# Side-chain swaps in a minibinder against a Dyadobacter DUF2846 protein

A methionine on a β-strand of the target, a DUF2846 domain-containing protein from Dyadobacter, lies against a cluster of aliphatic side chains from a 78-residue minibinder. All structures here are computed, and whether a swap helps or hurts binding is a prediction that no experiment has checked.

Target sequence: MKAHYLLFSLICLAAPFAGMAQVQRMAVPVVNTSYSKGDNGYFFALRDVPLSQNQFIFSADLLKKAIYVKGDRNIALSHTMTVKTAKGFDMYFSANDYNITLAIKEARAMDDQTIEYKGTLFVRHGSEKEKIAVHGFQNR

Starting binder: MSEEEFERFVERLKEYGIYDPEFEEYLAVVYLGEDEDGSLPFLVIEKRGRPYRAKKAVLDANGNLVKKPEEVEVELND

Backbone model:
Amino acid sequence: MKAHYLLFSLICLAAPFAGMAQVQRMAVPVVNTSYSKGDNGYFFALRDVPLSQNQFIFSADLLKKAIYVKGDRNIALSHTMTVKTAKGFDMYFSANDYNITLAIKEARAMDDQTIEYKGTLFVRHGSEKEKIAVHGFQNR
Amino acid sequence: MSEEEFERFVERLKEYGIYDPEFEEYLAVVYLGEDEDGSLPFLVIEKRGRPYRAKKAVLDANGNLVKKPEEVEVELND
Repeated sequence: MKAHYLLFSLICLAAPFAGMAQVQRMAVPVVNTSYSKGDNGYFFALRDVPLSQNQFIFSADLLKKAIYVKGDRNIALSHTMTVKTAKGFDMYFSANDYNITLAIKEARAMDDQTIEYKGTLFVRHGSEKEKIAVHGFQNR
Repeated sequence: MSEEEFERFVERLKEYGIYDPEFEEYLAVVYLGEDEDGSLPFLVIEKRGRPYRAKKAVLDANGNLVKKPEEVEVELND
């Protein structure tokens, strides 16, 4: 009985039990990063890229399905959890051998439907780790 | 992180009282992945409540607490 927690804990994780053997049609070769004004969801760009250019490298819809753009690839990920802290929140996403954390440390309400965010996107893929400064918004 | 390493760190969390399964029910203990400075953050999620209450504990490679555990809230979105 006590072993239940340990075994379950390892699996519960967000464990994208996606192992390297999981293949399939995971990576959609082209999922546009186009943004239509008023689209609901989360949209993030490199921090030095103005949001008005609609060049988002990470987006997530209201069903919390996310797209991460790496070069010419679009990586589709599923949300696993959100951890709310005193000053912000961290959203966790996973797929296959990708694990992404969107860590938000600043939020500013722009209007009743839009919240602007600043934060960091932590991308782990195999042994590779990237830390990307981002900013973006949430349309409700 | 290997299962053996994870179990060793979970034992450390028990020694610190952050993970106390004799007195509280837990949903999960989650390893969040290595930070830039090599530290190892863990999330210890209690089973009761919505949103879930949890403690974020950051350990070094030897299992020492890097800083005071932070109380946080967790929403699991399916």

That methionine is Met81, met by binder Leu43, Val74 and Leu76. Beside it, binder Glu73 and Glu75 form backbone hydrogen bonds with target Lys84 and Thr82, pairing the two strands. Each mutant is built on and compared with the reference, the best design so far.

## Asn77Trp

Binder Asn77, in a loop after the fourth strand, rests against target His79. The Asn77Trp mutant ranks worse, and its placement on the target is uncertain. The bulky indole may fit this polar spot poorly. The swap is dropped.

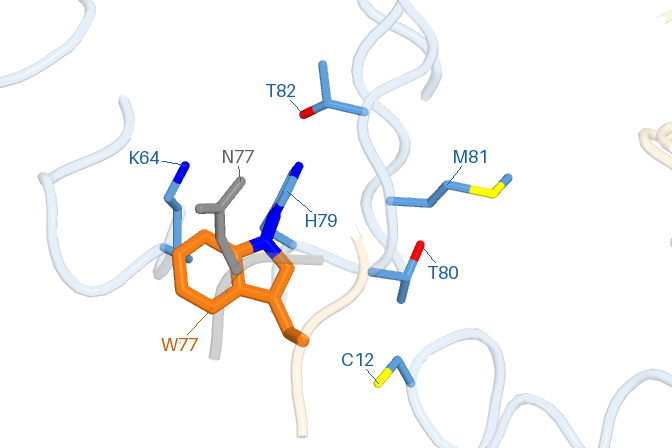
Asn77Trp near target Lys64, His79 and Thr80, with the old side chain gray, the new one orange and target residues blue. The close-ups each come from a single predicted structure, whose polar contacts are dashed; the discussion ignores those that don't recur across predictions.

## Ala28Leu

Ala28, in the binder's first strand, touches target Cys12. With leucine here, the design is expected to be a stronger binder and becomes the reference. Leu28 makes no lasting target contact, the binder shifts, and its Val74 leaves target Met81. These contacts do not explain the gain.

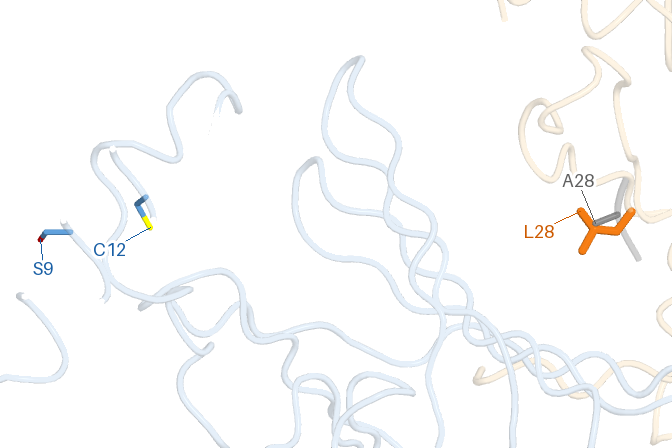
Ala28Leu with target Ser9 and Cys12.

## Glu34Gln, Leu43Phe and Val72Ile

Binder loop residue Glu34 has a backbone hydrogen bond to target Arg124. On the binder's strands, Leu43 meets target Met81 and Val83, while Val72 meets Val83 and Thr85. The triple mutant ranks far worse and is discarded. No reliable binding geometry emerges, and no single swap can be blamed.

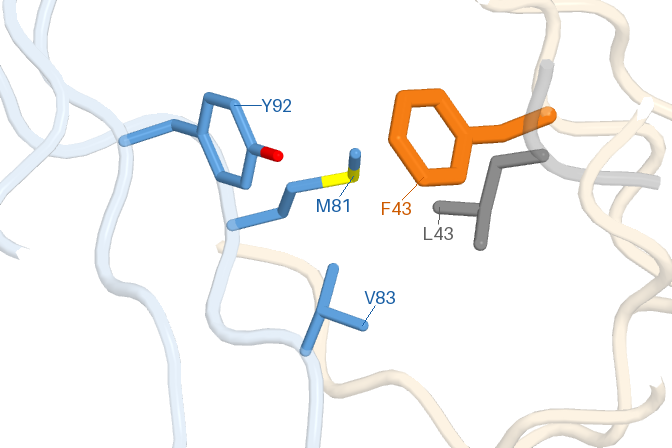
Leu43Phe with target Met81, Val83 and Tyr92.

## Val74Leu

Val74, in the binder's pairing strand, lies against target Val83. Lengthening it to leucine gives what is expected to be a much weaker binder, so valine stays. The mutant has no well-defined position on the target. Valine's compact, β-branched shape probably suits both the strand and the space available.

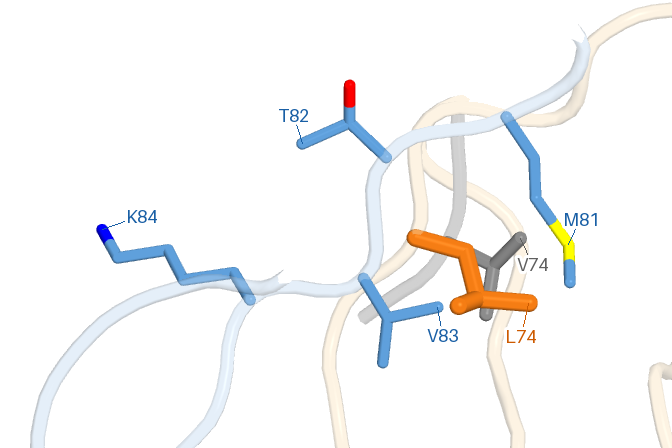
Val74Leu laid onto the earlier design's pose, with target Met81, Thr82, Val83 and Lys84.

## Leu32Ile

Binder Leu32 reaches from a loop to target Tyr92. Its isomer isoleucine ranks about the same and is not adopted. Ile32 keeps the tyrosine contact, and a shift brings binder Val74 to target Met81 and binder Asn77 to target Lys64. Either branching pattern seems acceptable against the ring.

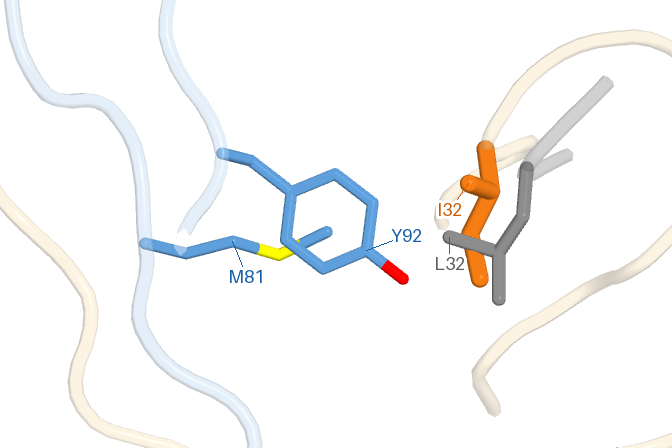
Leu32Ile with target Met81 and Tyr92.

## Glu70Ile

Glu70, in the binder's fourth strand, only grazes target Thr85 and Ala86. Isoleucine leaves the ranking essentially unchanged, and the reference stands. The binder moves and Ile70 finds no consistent partner, suggesting that this position is peripheral.

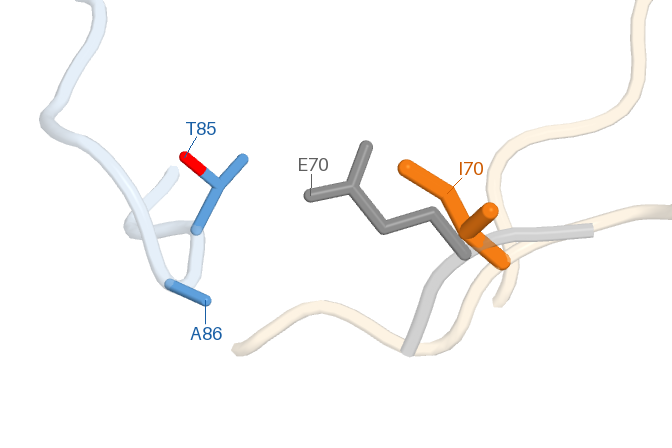
Glu70Ile with target Thr85 and Ala86.

## Val72Asp

Binder Val72 sits against target Val83 and Thr85. With aspartate in its place, the design ranks far worse and is set aside. The complex can no longer be modelled with confidence. A carboxylate is probably costly to shield from water beside Val83, and aspartate also favors strands less than valine does.

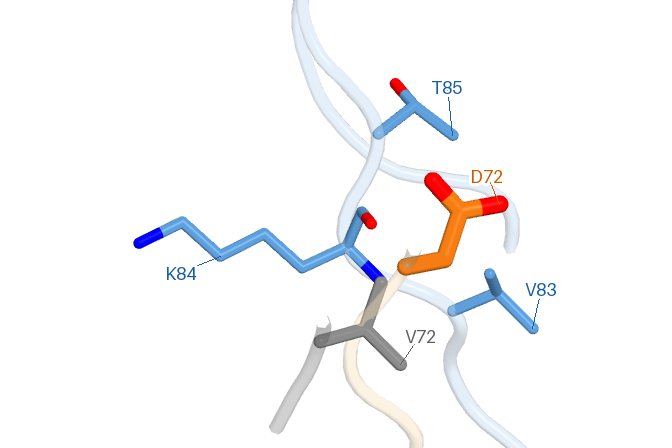
Val72Asp with target Val83, Lys84 and Thr85.

## Glu3Arg

Glu3, in the binder's first helix, has no persistent target contact. Reversing its charge with arginine ranks better, and this mutant becomes the reference. Arg3 has no regular partner either, but the binder shifts and its Val74 regains target Met81. Any benefit appears to be indirect.

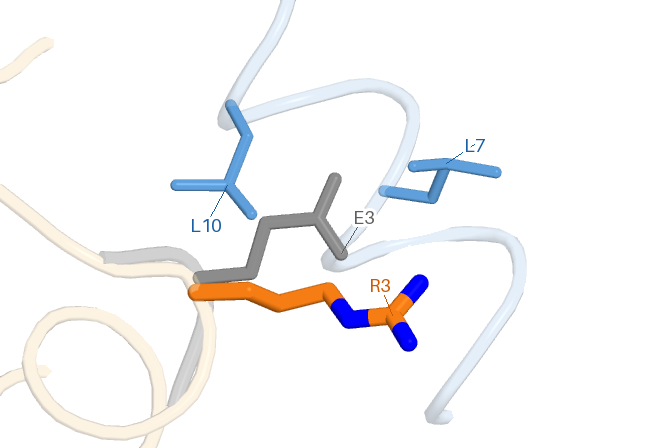
Glu3Arg, with the old binder laid onto the new pose, and target Leu7 and Leu10.

## Glu36Met

Binder loop residue Glu36 lies along target Lys131 and forms a salt bridge with it. The methionine mutant is expected to be a stronger binder and is carried forward. Met36 gives up the salt bridge but contacts target Phe122, Lys129 and Lys131. As the binder moves, its Glu34 gains a salt bridge and its Asp35 a backbone hydrogen bond, both to Lys129. A flexible nonpolar side chain likely suits the surface formed by the phenyl ring and the lysines' hydrocarbon stems.

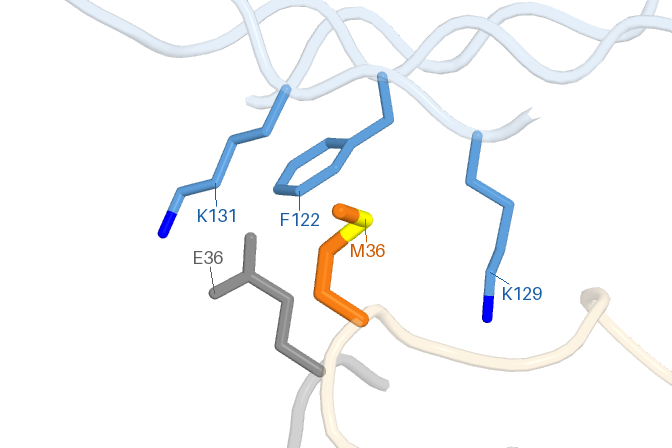
Glu36Met with target Phe122, Lys129 and Lys131.

## Arg3Glu, Glu24Ser and Met36Glu

Binder Arg3 and loop residue Glu24 lack regular target partners, whereas Met36 touches target Phe122, Lys129 and Lys131. Changing all three ranks worse, so the reference is kept. Ser24 brushes target Met1, and Glu36 recovers the Lys131 salt bridge but loses Phe122 and Lys129. Binder Asp35 also loses its bond to Lys129. Undoing two favorable swaps plausibly explains the decline, though their shares cannot be separated from that of Ser24.

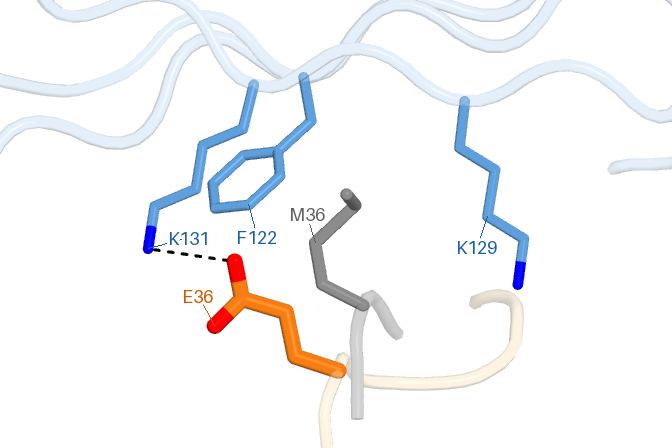
Met36Glu with target Phe122, Lys129 and Lys131.

## Glu7Arg, Lys14Ala and Leu28Ala

Binder helix residues Glu7 and Lys14, like strand residue Leu28, make no sustained target contact. This mutant is expected to be a weaker binder and is not kept. The new side chains also lack partners, while binder Val30 gains target Ile11 and binder Val74 loses target Val83. The result agrees with the earlier preference for Leu28 without isolating it.

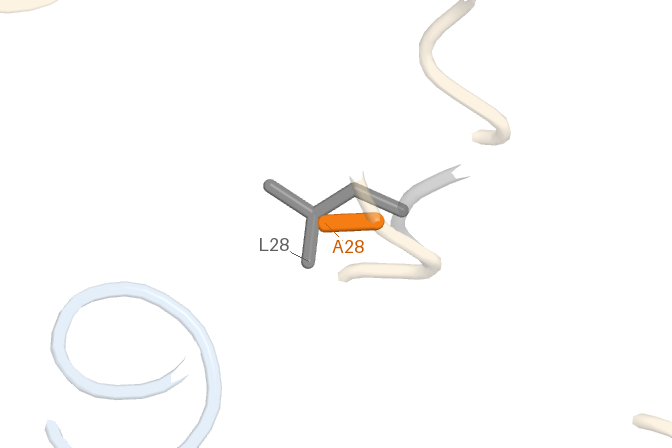
Leu28Ala, with the old binder laid onto the new pose and no target residue close enough to draw.

## Leu43Phe

In the current reference, Leu43 on the binder's second strand contacts target Met81. Phenylalanine alone ranks worse, and leucine is retained. The ring reaches target Met81, Val83 and Tyr92, and binder Val30 and Leu32 also meet Met81, but binder Met36 loses target Lys131. Fitting the ring among these neighbors may cost more than the wider contact returns.

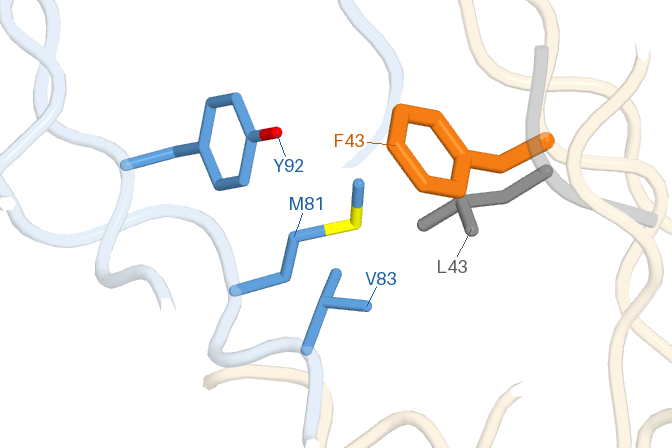
Leu43Phe with target Met81, Val83 and Tyr92.

## Glu7Gln, Glu11Asp and Val29Ile

Binder Glu7 and Glu11 in the helix, and Val29 in the first strand, have no stable hold on the target. Swapping them together makes no appreciable difference to the ranking, and none is adopted. Gln7 hydrogen-bonds to target Tyr5, Ile29 skims the same residue, and Asp11 stays free. These contacts near the target's N-terminus seem to add little.

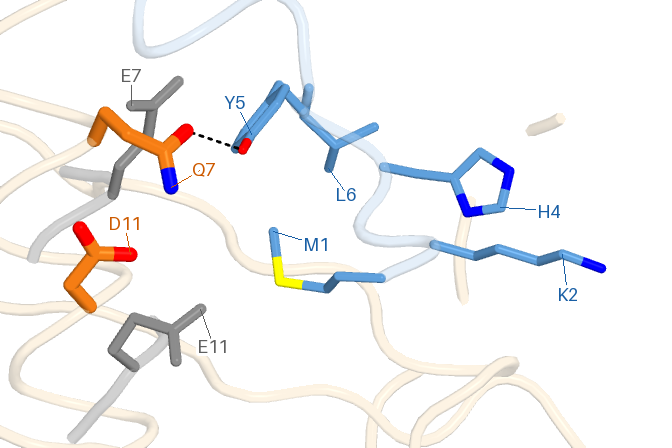
Glu7Gln and Glu11Asp with target Met1, Lys2, His4, Tyr5 and Leu6.

## Asn77Asp

Binder Asn77 now touches target His79 and Thr80 and hydrogen-bonds to the backbone of each. Aspartate ranks level with it, leaving the reference in place. Asp77 stays against both residues, hydrogen-bonds to His79 and adds a salt bridge to target Lys64. The cost of partly desolvating the charges may offset their attraction.

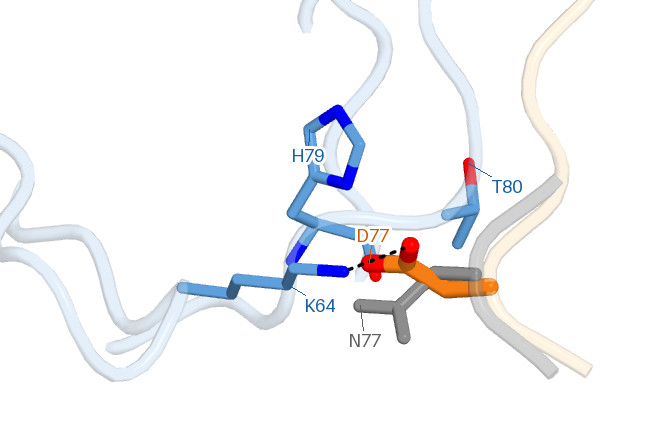
Asn77Asp with target Lys64, His79 and Thr80.

## Leu32Ala

Binder Leu32 still leans on target Tyr92. Trimmed to alanine, the design is expected to be a weaker binder and is passed over. Ala32 still reaches the tyrosine, while binder Val72 loses target Thr85. With these neighbors, a methyl group probably fills the space less well than leucine or isoleucine.

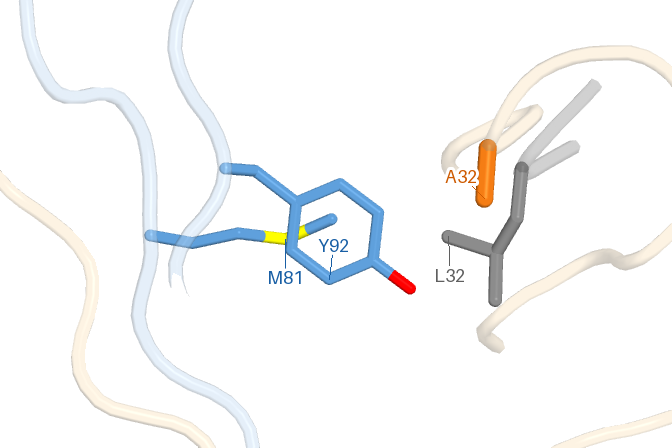
Leu32Ala with target Met81 and Tyr92.

## Leu32Ala, Leu43Phe and Asn77Asp

This mutant combines swaps at binder Leu32, Leu43 and Asn77, which respectively contact target Tyr92, Met81, and His79 with Thr80. It ranks better and becomes the reference, although none of these swaps helps alone.

Ala32 and Phe43 both touch Tyr92, Phe43 also spans Met81 and Val83, and Asp77 bonds to target Lys64 and His79. In the shifted complex, binder Val30 gains Met81 and binder Glu73 settles against target Lys84, while contacts with target Thr85, Arg124 and Lys131 are lost. Shrinking position 32 may make room for the ring at 43, but that pair is not tested without Asp77.

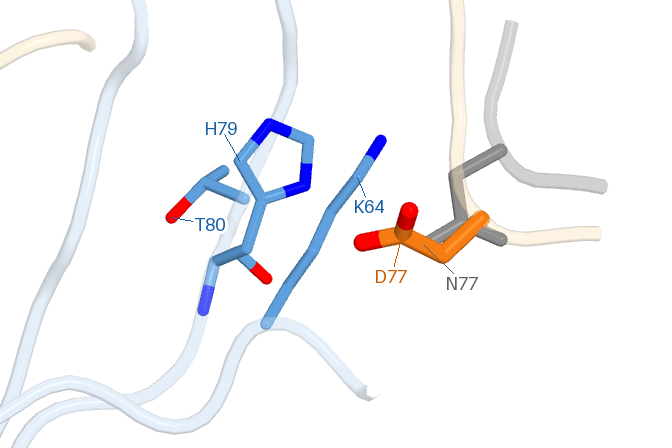
Asn77Asp with target Lys64, His79 and Thr80.

## What the predictions favor

The best design overall carries Glu3Arg, Ala28Leu, Leu32Ala, Glu36Met, Leu43Phe and Asn77Asp. It ranks far better than the start, and its interface is predicted with confidence.

Final binder: MSREEFERFVERLKEYGIYDPEFEEYLLVVYAGEDMDGSLPFFVIEKRGRPYRAKKAVLDANGNLVKKPEEVEVELDD

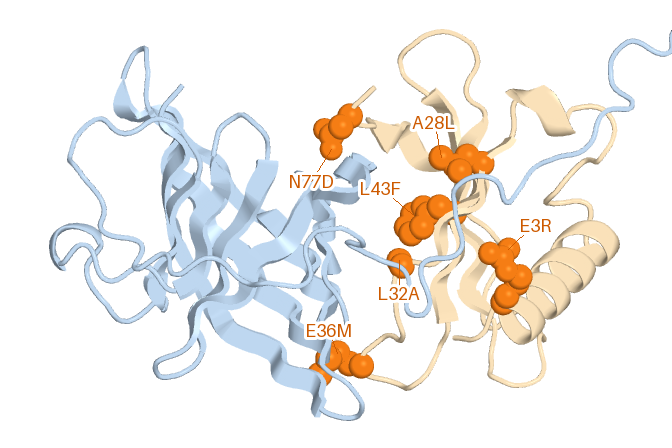
The final complex, with the target pale blue, the binder pale orange and side chains that differ from the start as orange spheres.

The predictions favor a binder that pairs its backbone with target Thr82 and Lys84 and covers Met81, Val83 and Tyr92 with nonpolar side chains. Binder Val72 and Val74 suit the paired strand, with Val30, Phe43 and Leu76 gathered around Met81. Phe43 is favored only in the combination with Ala32 and Asp77; otherwise leucine at 43 and leucine or isoleucine at 32 do better.

At the edges, methionine at binder position 36 suits target Phe122 and Lys129, supported by binder Glu34 and Asp35. Position 77 accepts a small polar or acidic residue near target His79 and Lys64. Binder Arg3 and Leu28 are favored without lasting target contacts. The swaps to avoid are aspartate at 72, leucine at 74, tryptophan at 77, and either Ala32 or Phe43 on its own.